# Antibody Fv variants against human USP19

The starting design is an antibody Fv that sits across several β-strands and neighboring loops of a domain of human ubiquitin carboxyl-terminal hydrolase 19 (USP19).

Target: LAFVKNDSYEKGPDSVVVHVYVKEICRDTSRVLFREQDFTLIFQTRDGNFLRLHPGCGPHTTFRWQVKLRNLIEPEQCTFCFTASRIDICLRKRQSQRWGGLE

Starting design: VH: QVQLVQSGAEVKKPGSSVKVSCKASGYRFENYAISWVRQAPGQGLEWMGRIVPVWGTANYAQKFQGRVTITADKSTSTAYMELSSLRSEDTAVYYCARTYEHVSSEYYFDYWGQGTTVTVSS VL: QSVLTQPPSASGTPGQRVTISCSGSSSNIGSNYVNWYQQLPGTAPKLLIYDNNERPHGVPDRFSGSKSGTSASLAISGLQSEDEADYYCAAWDDSLSGYVFGGGIKLTVL

Here is the predicted structure of the unmutated complex.
């Protein structure tokens, strides 16, 4: 259903971690934007398997993935990290409550 | 929390250049674009261009293409705007603003610097 | 010569509801979200409304935005003396490949 392969889990009472399985993210052209109830991953990638799923796209293509969240976050306390094999996004919950799902 | 602090007022002669700085704090500098917007005395707001610090690329309004250079230094969380070949019409308050830019259709400035007055006079 | 057209001024009395208009074209308001900025005298602009009708944290719910076709409106209910300011509409313009503002409207609270 989602155009990027992903999963998520709650890390303690205060955080949600999201993993996005896209390899070879171009660190110089990729970023994550946070608002009170969404985040947007903006990225370029050289991941051949990913690009093969998107005809007409290449390493120069900018992809965007926006997720509307189940609950509120603190945008300025959220973080992200690009690794060799995936993107890790850590959402700081505004209220220490169980979400039971990302969206 | 989020704060953009700009450099002080400048008085310049026609034909010279000015470089205004904008130091960001309270957020991850690389996550958002920085735009520059100016306001001549008694006039409205005018967008000059923006930079995405993680990309290092800038785009400029057509009116300023060739005269404006916008840069960012990620190590100091500071954006810069340099305007060359100054004319008296460039007398204005220059603002930096943190820009939410998802796509071109969703584009706005959620935090603003205090403004820098640039006066161009002979 | 503003790309977006606003009347130059408006006025109201405390407690009144005031509507501030903004007129554009298919290349800006017609295709893109409208945002509103408030500029109190002697201060920097402040984001008041984004994405046509969304309020940032801290903006009172008596401020509301709307959009119809190529026009947008900002409504202020329960007008207060501190609402006396300049108000700007703004949007991305596809033809100009740039961000455009209205000329601004000075709201006076009598």
């Amino acid at each position: 259903l989602a155009f990027v392969k992903n999963d998520s889990y709650e890390k303690g009472p205060d955080s949600v971690v999201v993993h996005v399985y896209v390899k070879e993210i171009c660190r110089d052209t990729s970023r994550v934007l946070f608002r009170e109830q969404d985040f947007t991953l903006i990225f370029q990638t050289r991941d051949g398997n990913f690009l093969r799923l998107h005809p007409g796209c290449g390493p120069h293509t900018t992809f965007r993935w926006q997720v509307k969240l189940r609950n509120l976050i603190e945008p300025e306390q959220c973080t992200f990290c690009f690794t060799a094999s995936r993107i890790d996004i850590c959402l700081r919950k505004r209220q220490s409550q169980r979400w039971g799902g990302l969206e | 929390q989020v704060q953009l602090v700009q450099s002080g007022a400048e008085v310049k002669k026609p034909g010279s250049s000015v470089k205004v700085s904008c130091k960001a704090s309270g957020y991850r500098f690389e996550n958002y674009a920085i735009s520059w917007v100016r306001q001549a005395p008694g006039q409205g707001l005018e967008w000059m261009g923006r930079i995405v610090p993680v990309w290092g690329t800038a785009n400029y309004a057509q009116k300023f293409q060739g005269r404006v250079t916008i840069t960012a230094d990620k190590s100091t969380s500071t954006a810069y705007m340099e305007l060359s070949s100054l004319r008296s019409e460039d007398t204005a308050v220059y603002y930096c603003a943190r820009t939410y830019e998802h796509v071109s259709s969703e584009y706005y400035f959620d935090y603003w610097g205090q403004g820098t007055t640039v006066t161009v006079s002979s | 010569q503003s790309v977006l057209t606003q009347p130059p001024s408006a006025s109201g009395t405390p407690g009144q509801r005031v509507t501030i208009s903004c007129s554009g074209s298919s290349s800006n308001i017609g295709s893109n979200y409208v945002n509103w900025y408030q500029q109190l005298p002697g201060t920097a602009p402040k984001l008041l409304i984004y994405d046509n009708n969304e309020r940032p944290h801290g903006v009172p719910d008596r401020f509301s935005g709307s959009k119809s076709g190529t026009s947008a409106s900002l409504a202020i209910s329960g007008l207060q003396s501190e609402d006396e300011a300049d108000y700007y509409c703004a949007a991305w313009d596809d033809s100009l490949s740039g961000y455009v503002f209205g000329g601004g409207i000075k709201l006076t609270v009598l």

All structures and binding effects here come from computational modelling, not measurement. Numbering is sequential along each chain and follows no antibody scheme.

The heavy chain makes most of the contacts. CDR-H1 lies along target R31, L33 and F34, CDR-H2 covers target D28, T29, R31 and I42, and CDR-H3 reaches target T40, R64 and Q66. Target R35 is surrounded by heavy-chain Y100, E106 and Y108 and light-chain D51, while target E76 pairs with heavy-chain R98. Each variant is made from, and compared with, the best design so far, called the parent.

## 1. Heavy-chain V54I and light-chain H57R

Heavy-chain V54, in CDR-H2, rests against target D28 and R31. Light-chain H57, in CDR-L2, only grazes target E36. The variant is a far better predicted binder and becomes the parent.

Light-chain R57 forms a salt bridge with target E74 and lies against E36 and R94. Heavy-chain I54 keeps the contact with target D28, and neighboring W55 picks up target R31. Arginine's reach and charge plausibly suit the acidic patch despite the positive R94 nearby, though neither mutation is tested alone.

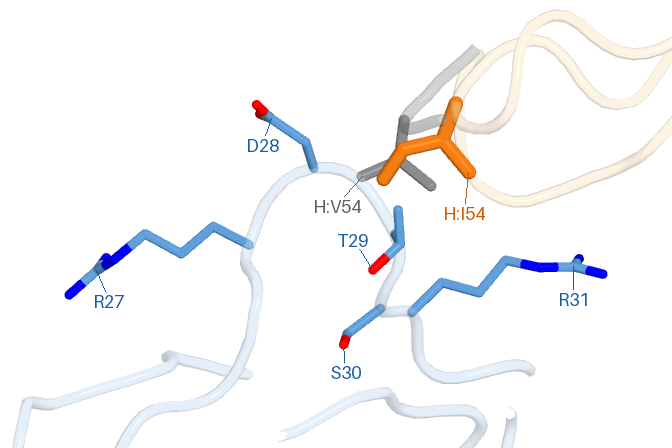
Heavy-chain V54I beside target D28 and R31, with the old side chain gray, the new one orange and target residues blue. In every panel, a dashed line is a polar contact in that particular model; the text follows the consensus of the predictions, so the two can differ.

## 2. Heavy-chain Y32A/I54V

Y32, in CDR-H1, touches target L33 and hydrogen-bonds to the backbone of target F34, while I54 meets target D28. The result is a large predicted loss.

The model cannot place this Fv reliably. Valine at 54 is compatible with the starting interface, so removal of the tyrosine ring and hydroxyl is the likelier cause.

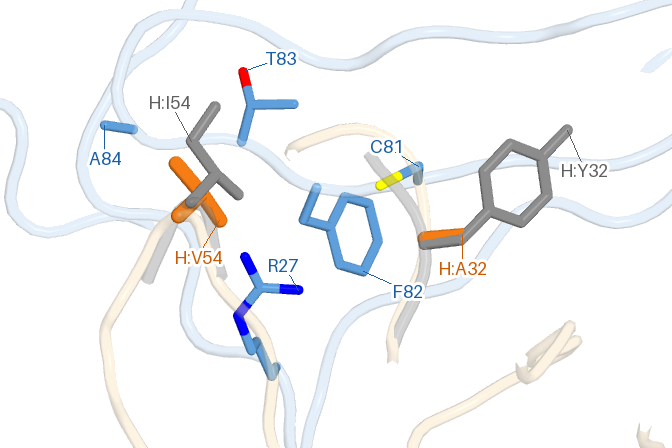
Heavy-chain Y32A/I54V, with the parent overlaid on the variant's pose, near target R27, C81 and F82.

## 3. Heavy-chain I54V/Y108I

I54 contacts target D28, and Y108 in CDR-H3 hydrogen-bonds to target R35. With both replaced, the modelled interaction gets much weaker.

No dependable binding geometry emerges. An isoleucine side chain cannot hydrogen-bond to R35, which may explain the loss, although I54V could contribute.

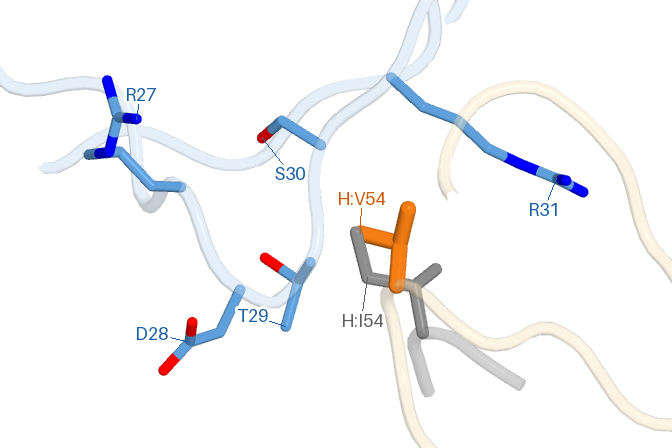
Heavy-chain I54V beside the target stretch from R27 to R31.

## 4. Heavy-chain V103G

V103, in CDR-H3, leans on target R64. Glycine here is predicted to be severely damaging.

The complex is too uncertain for its contacts to be read. Glycine frees the backbone as well as removing the side chain, so it may loosen a loop that carries much of the interface.

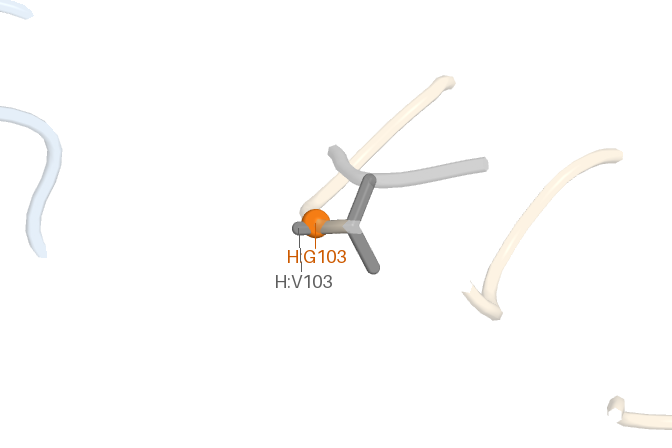
Heavy-chain V103G, with the parent superimposed on the variant's pose.

## 5. Heavy-chain I54V/R98Q

R98, at the base of CDR-H3, forms a salt bridge with target E76, and I54 sits against target D28. This variant is a much poorer predicted binder.

Its position on the target is unresolved. Neutral glutamine cannot maintain the charge pair, a reasonable explanation, although R98Q is not separated from I54V.

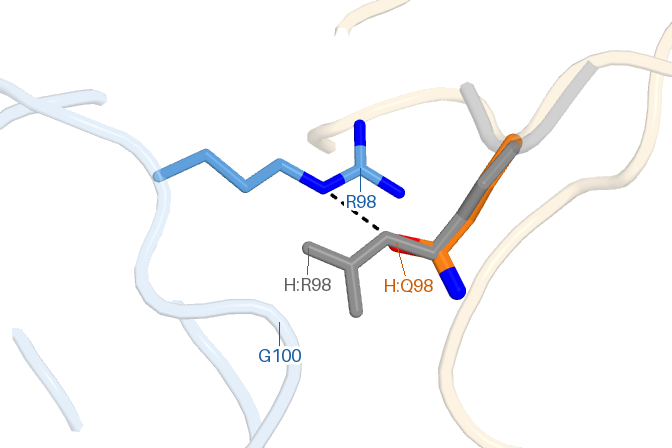
Heavy-chain R98Q near the target's own R98 and G100, with the parent overlaid on the variant's pose.

## 6. Light-chain R57W

R57 pairs with target E74 and touches target E36 and R94. Tryptophan brings a large predicted loss.

The model settles on no trustworthy arrangement. As a single mutation, this shows that the prediction is sensitive to position 57, probably because a bulky, uncharged ring suits this charged patch poorly.

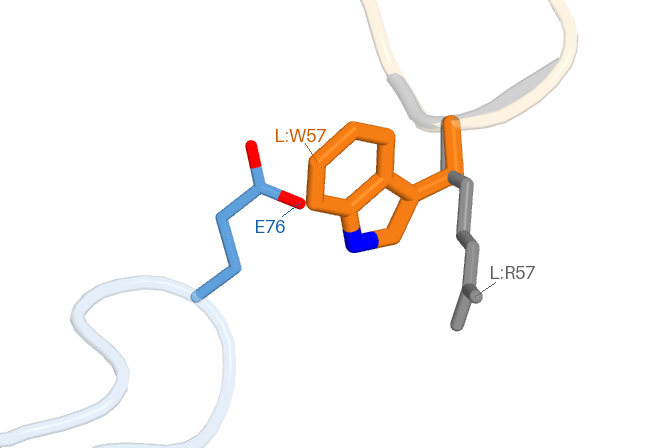
Light-chain R57W near target E76, with the parent superimposed on the variant's pose.

## 7. Heavy-chain V103D

The CDR-H3 valine that rests on target R64 now becomes aspartate. The modelled interaction gets slightly stronger, and V103D is carried forward.

D103 only brushes R64, with no salt bridge evident. Longer-range attraction between the opposite charges may offset the reduced packing. Aspartate also restrains the backbone more than glycine does, which could explain why the two substitutions fare differently.

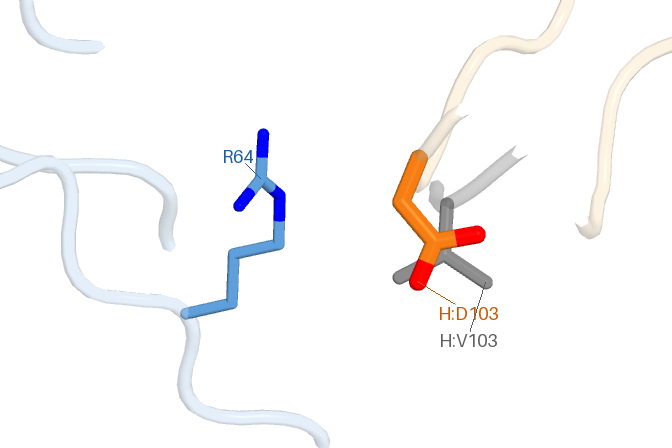
Heavy-chain V103D beside target R64.

## 8. Heavy-chain R98L/Y100Q

In CDR-H3, R98 pairs with target E76, and Y100 lies over target L33 and R35. Together these mutations are predicted to be highly damaging.

There is no reliable complex to inspect. Losing the salt bridge, the aromatic surface or both could be responsible.

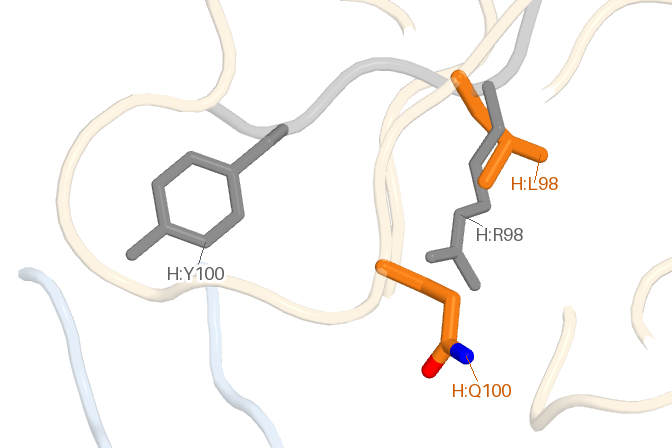
Heavy-chain R98L/Y100Q, with the parent overlaid on the variant's pose.

## 9. Heavy-chain V52M/Y100E and light-chain Y50W

Heavy-chain V52, in CDR-H2, contacts target R31, and heavy-chain Y100 covers target L33 and R35. Light-chain Y50, a framework residue, just reaches R35. The combination is a far poorer predicted binder.

Its docking is uncertain, and no one mutation can be blamed. As in variant 8, the Y100 ring is gone, and glutamate may be a poor cover for hydrophobic L33 even with positive R35 nearby.

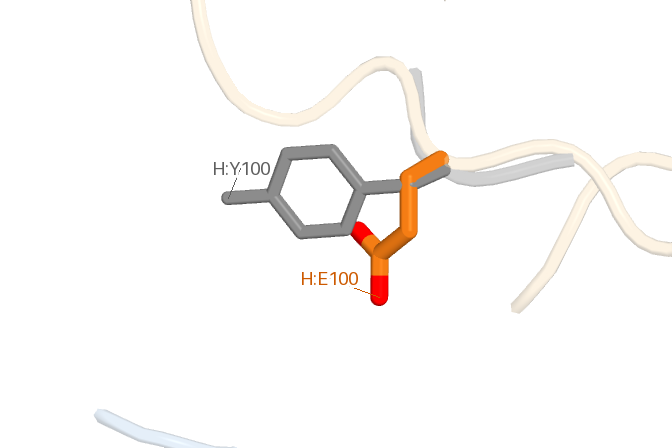
Heavy-chain Y100E, with the parent superimposed on the variant's pose.

## 10. Heavy-chain R28Y/V52I/H102Y

In the parent, R28 of CDR-H1 touches target F80 and hydrogen-bonds to its backbone, and V52 meets target R31. H102 of CDR-H3 contacts target T40 and makes a backbone hydrogen bond to target R64. The outcome is a predicted gain, and all three mutations pass into the new parent.

Y28 lies along target Q77, C78 and T79, and adjacent heavy-chain Y27 gains contact with target E76. I52 stays on target R31. Y102 keeps the histidine's contacts and also rests against target R64. Broader packing by the tyrosines may account for the gain, but the individual contributions are unknown.

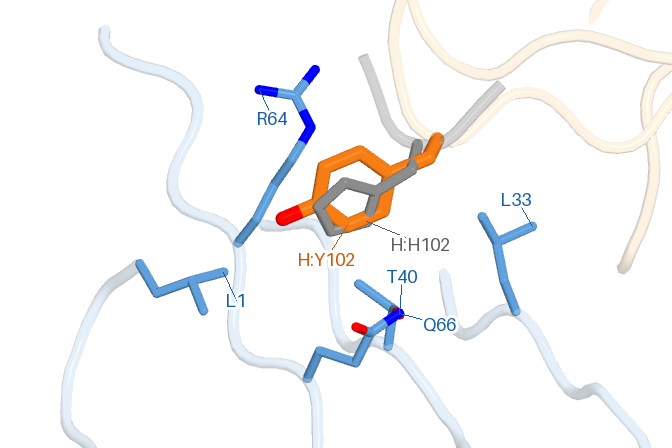
Heavy-chain H102Y among target L33, T40, R64 and Q66.

## 11. Heavy-chain Y32S

Y32 hydrogen-bonds to the backbone of target F34. The serine variant is probably a poorer predicted binder, and the parent is kept.

S32 makes only a glancing contact with target R31, and light-chain R57 loses its packing against target R94. Serine retains a hydroxyl but seems too short to bring it to F34.

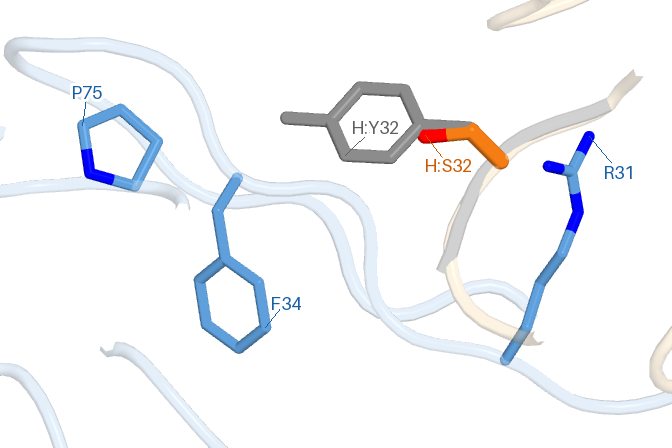
Heavy-chain Y32S with target R31, F34 and P75.

## 12. Heavy-chain Y32V/W55L and light-chain R57Q

Heavy-chain Y32 bonds to the target F34 backbone. Heavy-chain W55, in CDR-H2, spreads over target D28, T29, R31 and I42 and hydrogen-bonds to the T29 backbone. Light-chain R57 pairs with target E74. Replacing all three makes the modelled interaction far weaker.

The Fv has no well-defined placement. Each mutation removes a hydrogen-bonding group or a charge used at a different part of the site, so the effects may add up.

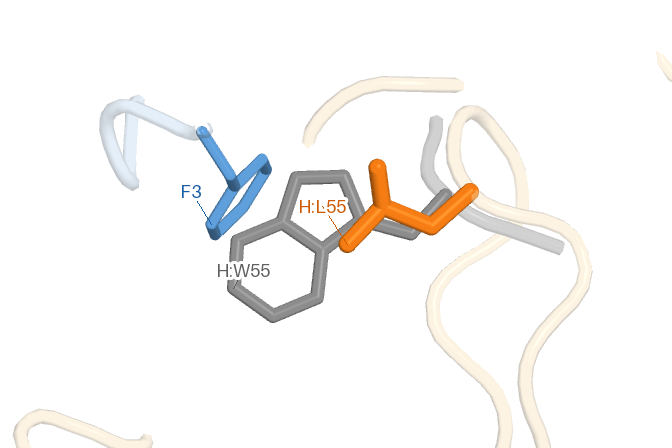
Heavy-chain W55L near target F3, with the parent overlaid on the variant's pose.

## 13. Heavy-chain I52V/I54K/Y102H

I52 and I54 both touch target R31 in this parent, with I54 also reaching target F80. Y102 lies against target T40 and R64. A large predicted loss follows.

The new contacts cannot be assigned with confidence. V52 and H102 both occur in earlier parents, so suspicion falls mainly on K54, whose charge may be repelled by target R31. The two reversions may also give back some of variant 10's gain.

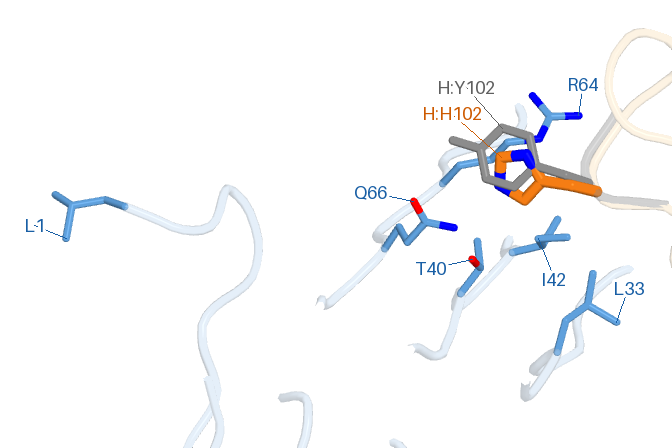
Heavy-chain Y102H among target T40, I42, R64 and Q66.

## 14. Heavy-chain N31M/Y100W

N31, in CDR-H1, contacts target F34, and Y100 covers target L33 and R35. The pair is predicted to be damaging and is not kept.

M31 touches target R31 and F80 and makes a backbone hydrogen bond to R31, while W100 retains the tyrosine's partners. Heavy-chain Y28, Y32 and I54 gain contacts with target F80, L33 and D28, respectively. However, heavy-chain Y27 leaves target E76, and heavy-chain E101 loses its backbone hydrogen bond to target R31. These mixed changes do not clearly explain the result.

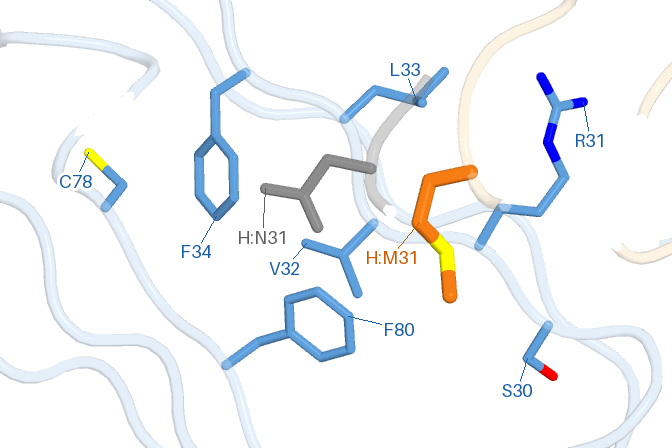
Heavy-chain N31M near target R31, F34 and F80.

## The final design and what the predictions favor

Variant 10 is the best overall and a far better predicted binder than the start, with an interface modelled at moderate confidence. It carries heavy-chain R28Y/V52I/I54/H102Y/V103D, where I54 comes from V54I, and light-chain H57R.

Final design: VH: QVQLVQSGAEVKKPGSSVKVSCKASGYYFENYAISWVRQAPGQGLEWMGRIIPIWGTANYAQKFQGRVTITADKSTSTAYMELSSLRSEDTAVYYCARTYEYDSSEYYFDYWGQGTTVTVSS VL: QSVLTQPPSASGTPGQRVTISCSGSSSNIGSNYVNWYQQLPGTAPKLLIYDNNERPRGVPDRFSGSKSGTSASLAISGLQSEDEADYYCAAWDDSLSGYVFGGGIKLTVL

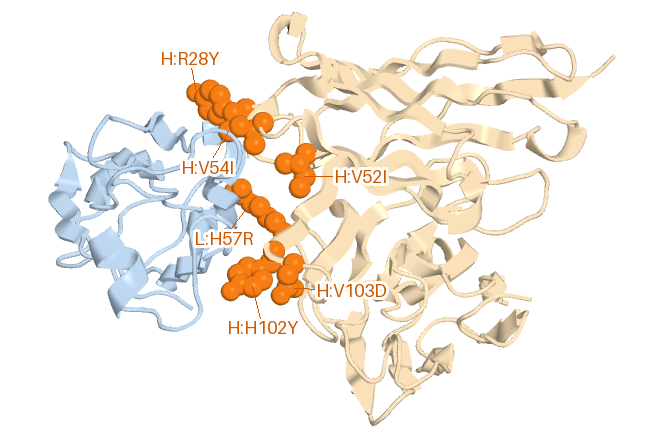
The final complex, with the target pale blue, the binder pale orange and side chains that differ from the start as orange spheres.

The predictions favor complementary charges: arginine at heavy-chain 98 for target E76 and at light-chain 57 for target E74. Around target R35, every parent keeps acidic heavy-chain E106 and light-chain D51, both untested, along with heavy-chain Y100 and Y108.

They also favor aromatic side chains that can hydrogen-bond to the target backbone, with heavy-chain Y32 reaching F34 and heavy-chain W55 reaching T29. Tyrosines at heavy-chain 28 and 102 and isoleucines at 52 and 54 supply packing, and aspartate is slightly preferred to valine at 103. Only heavy-chain 32 and 103 and light-chain 57 are tested singly, so the other preferences rest on combined mutations.

The predictions argue against glycine at heavy-chain 103, tryptophan at light-chain 57 and probably small residues at heavy-chain 32. Less directly, they disfavor a neutral residue at heavy-chain 98, lysine at 54, and loss of the rings at 55, 100 and 108.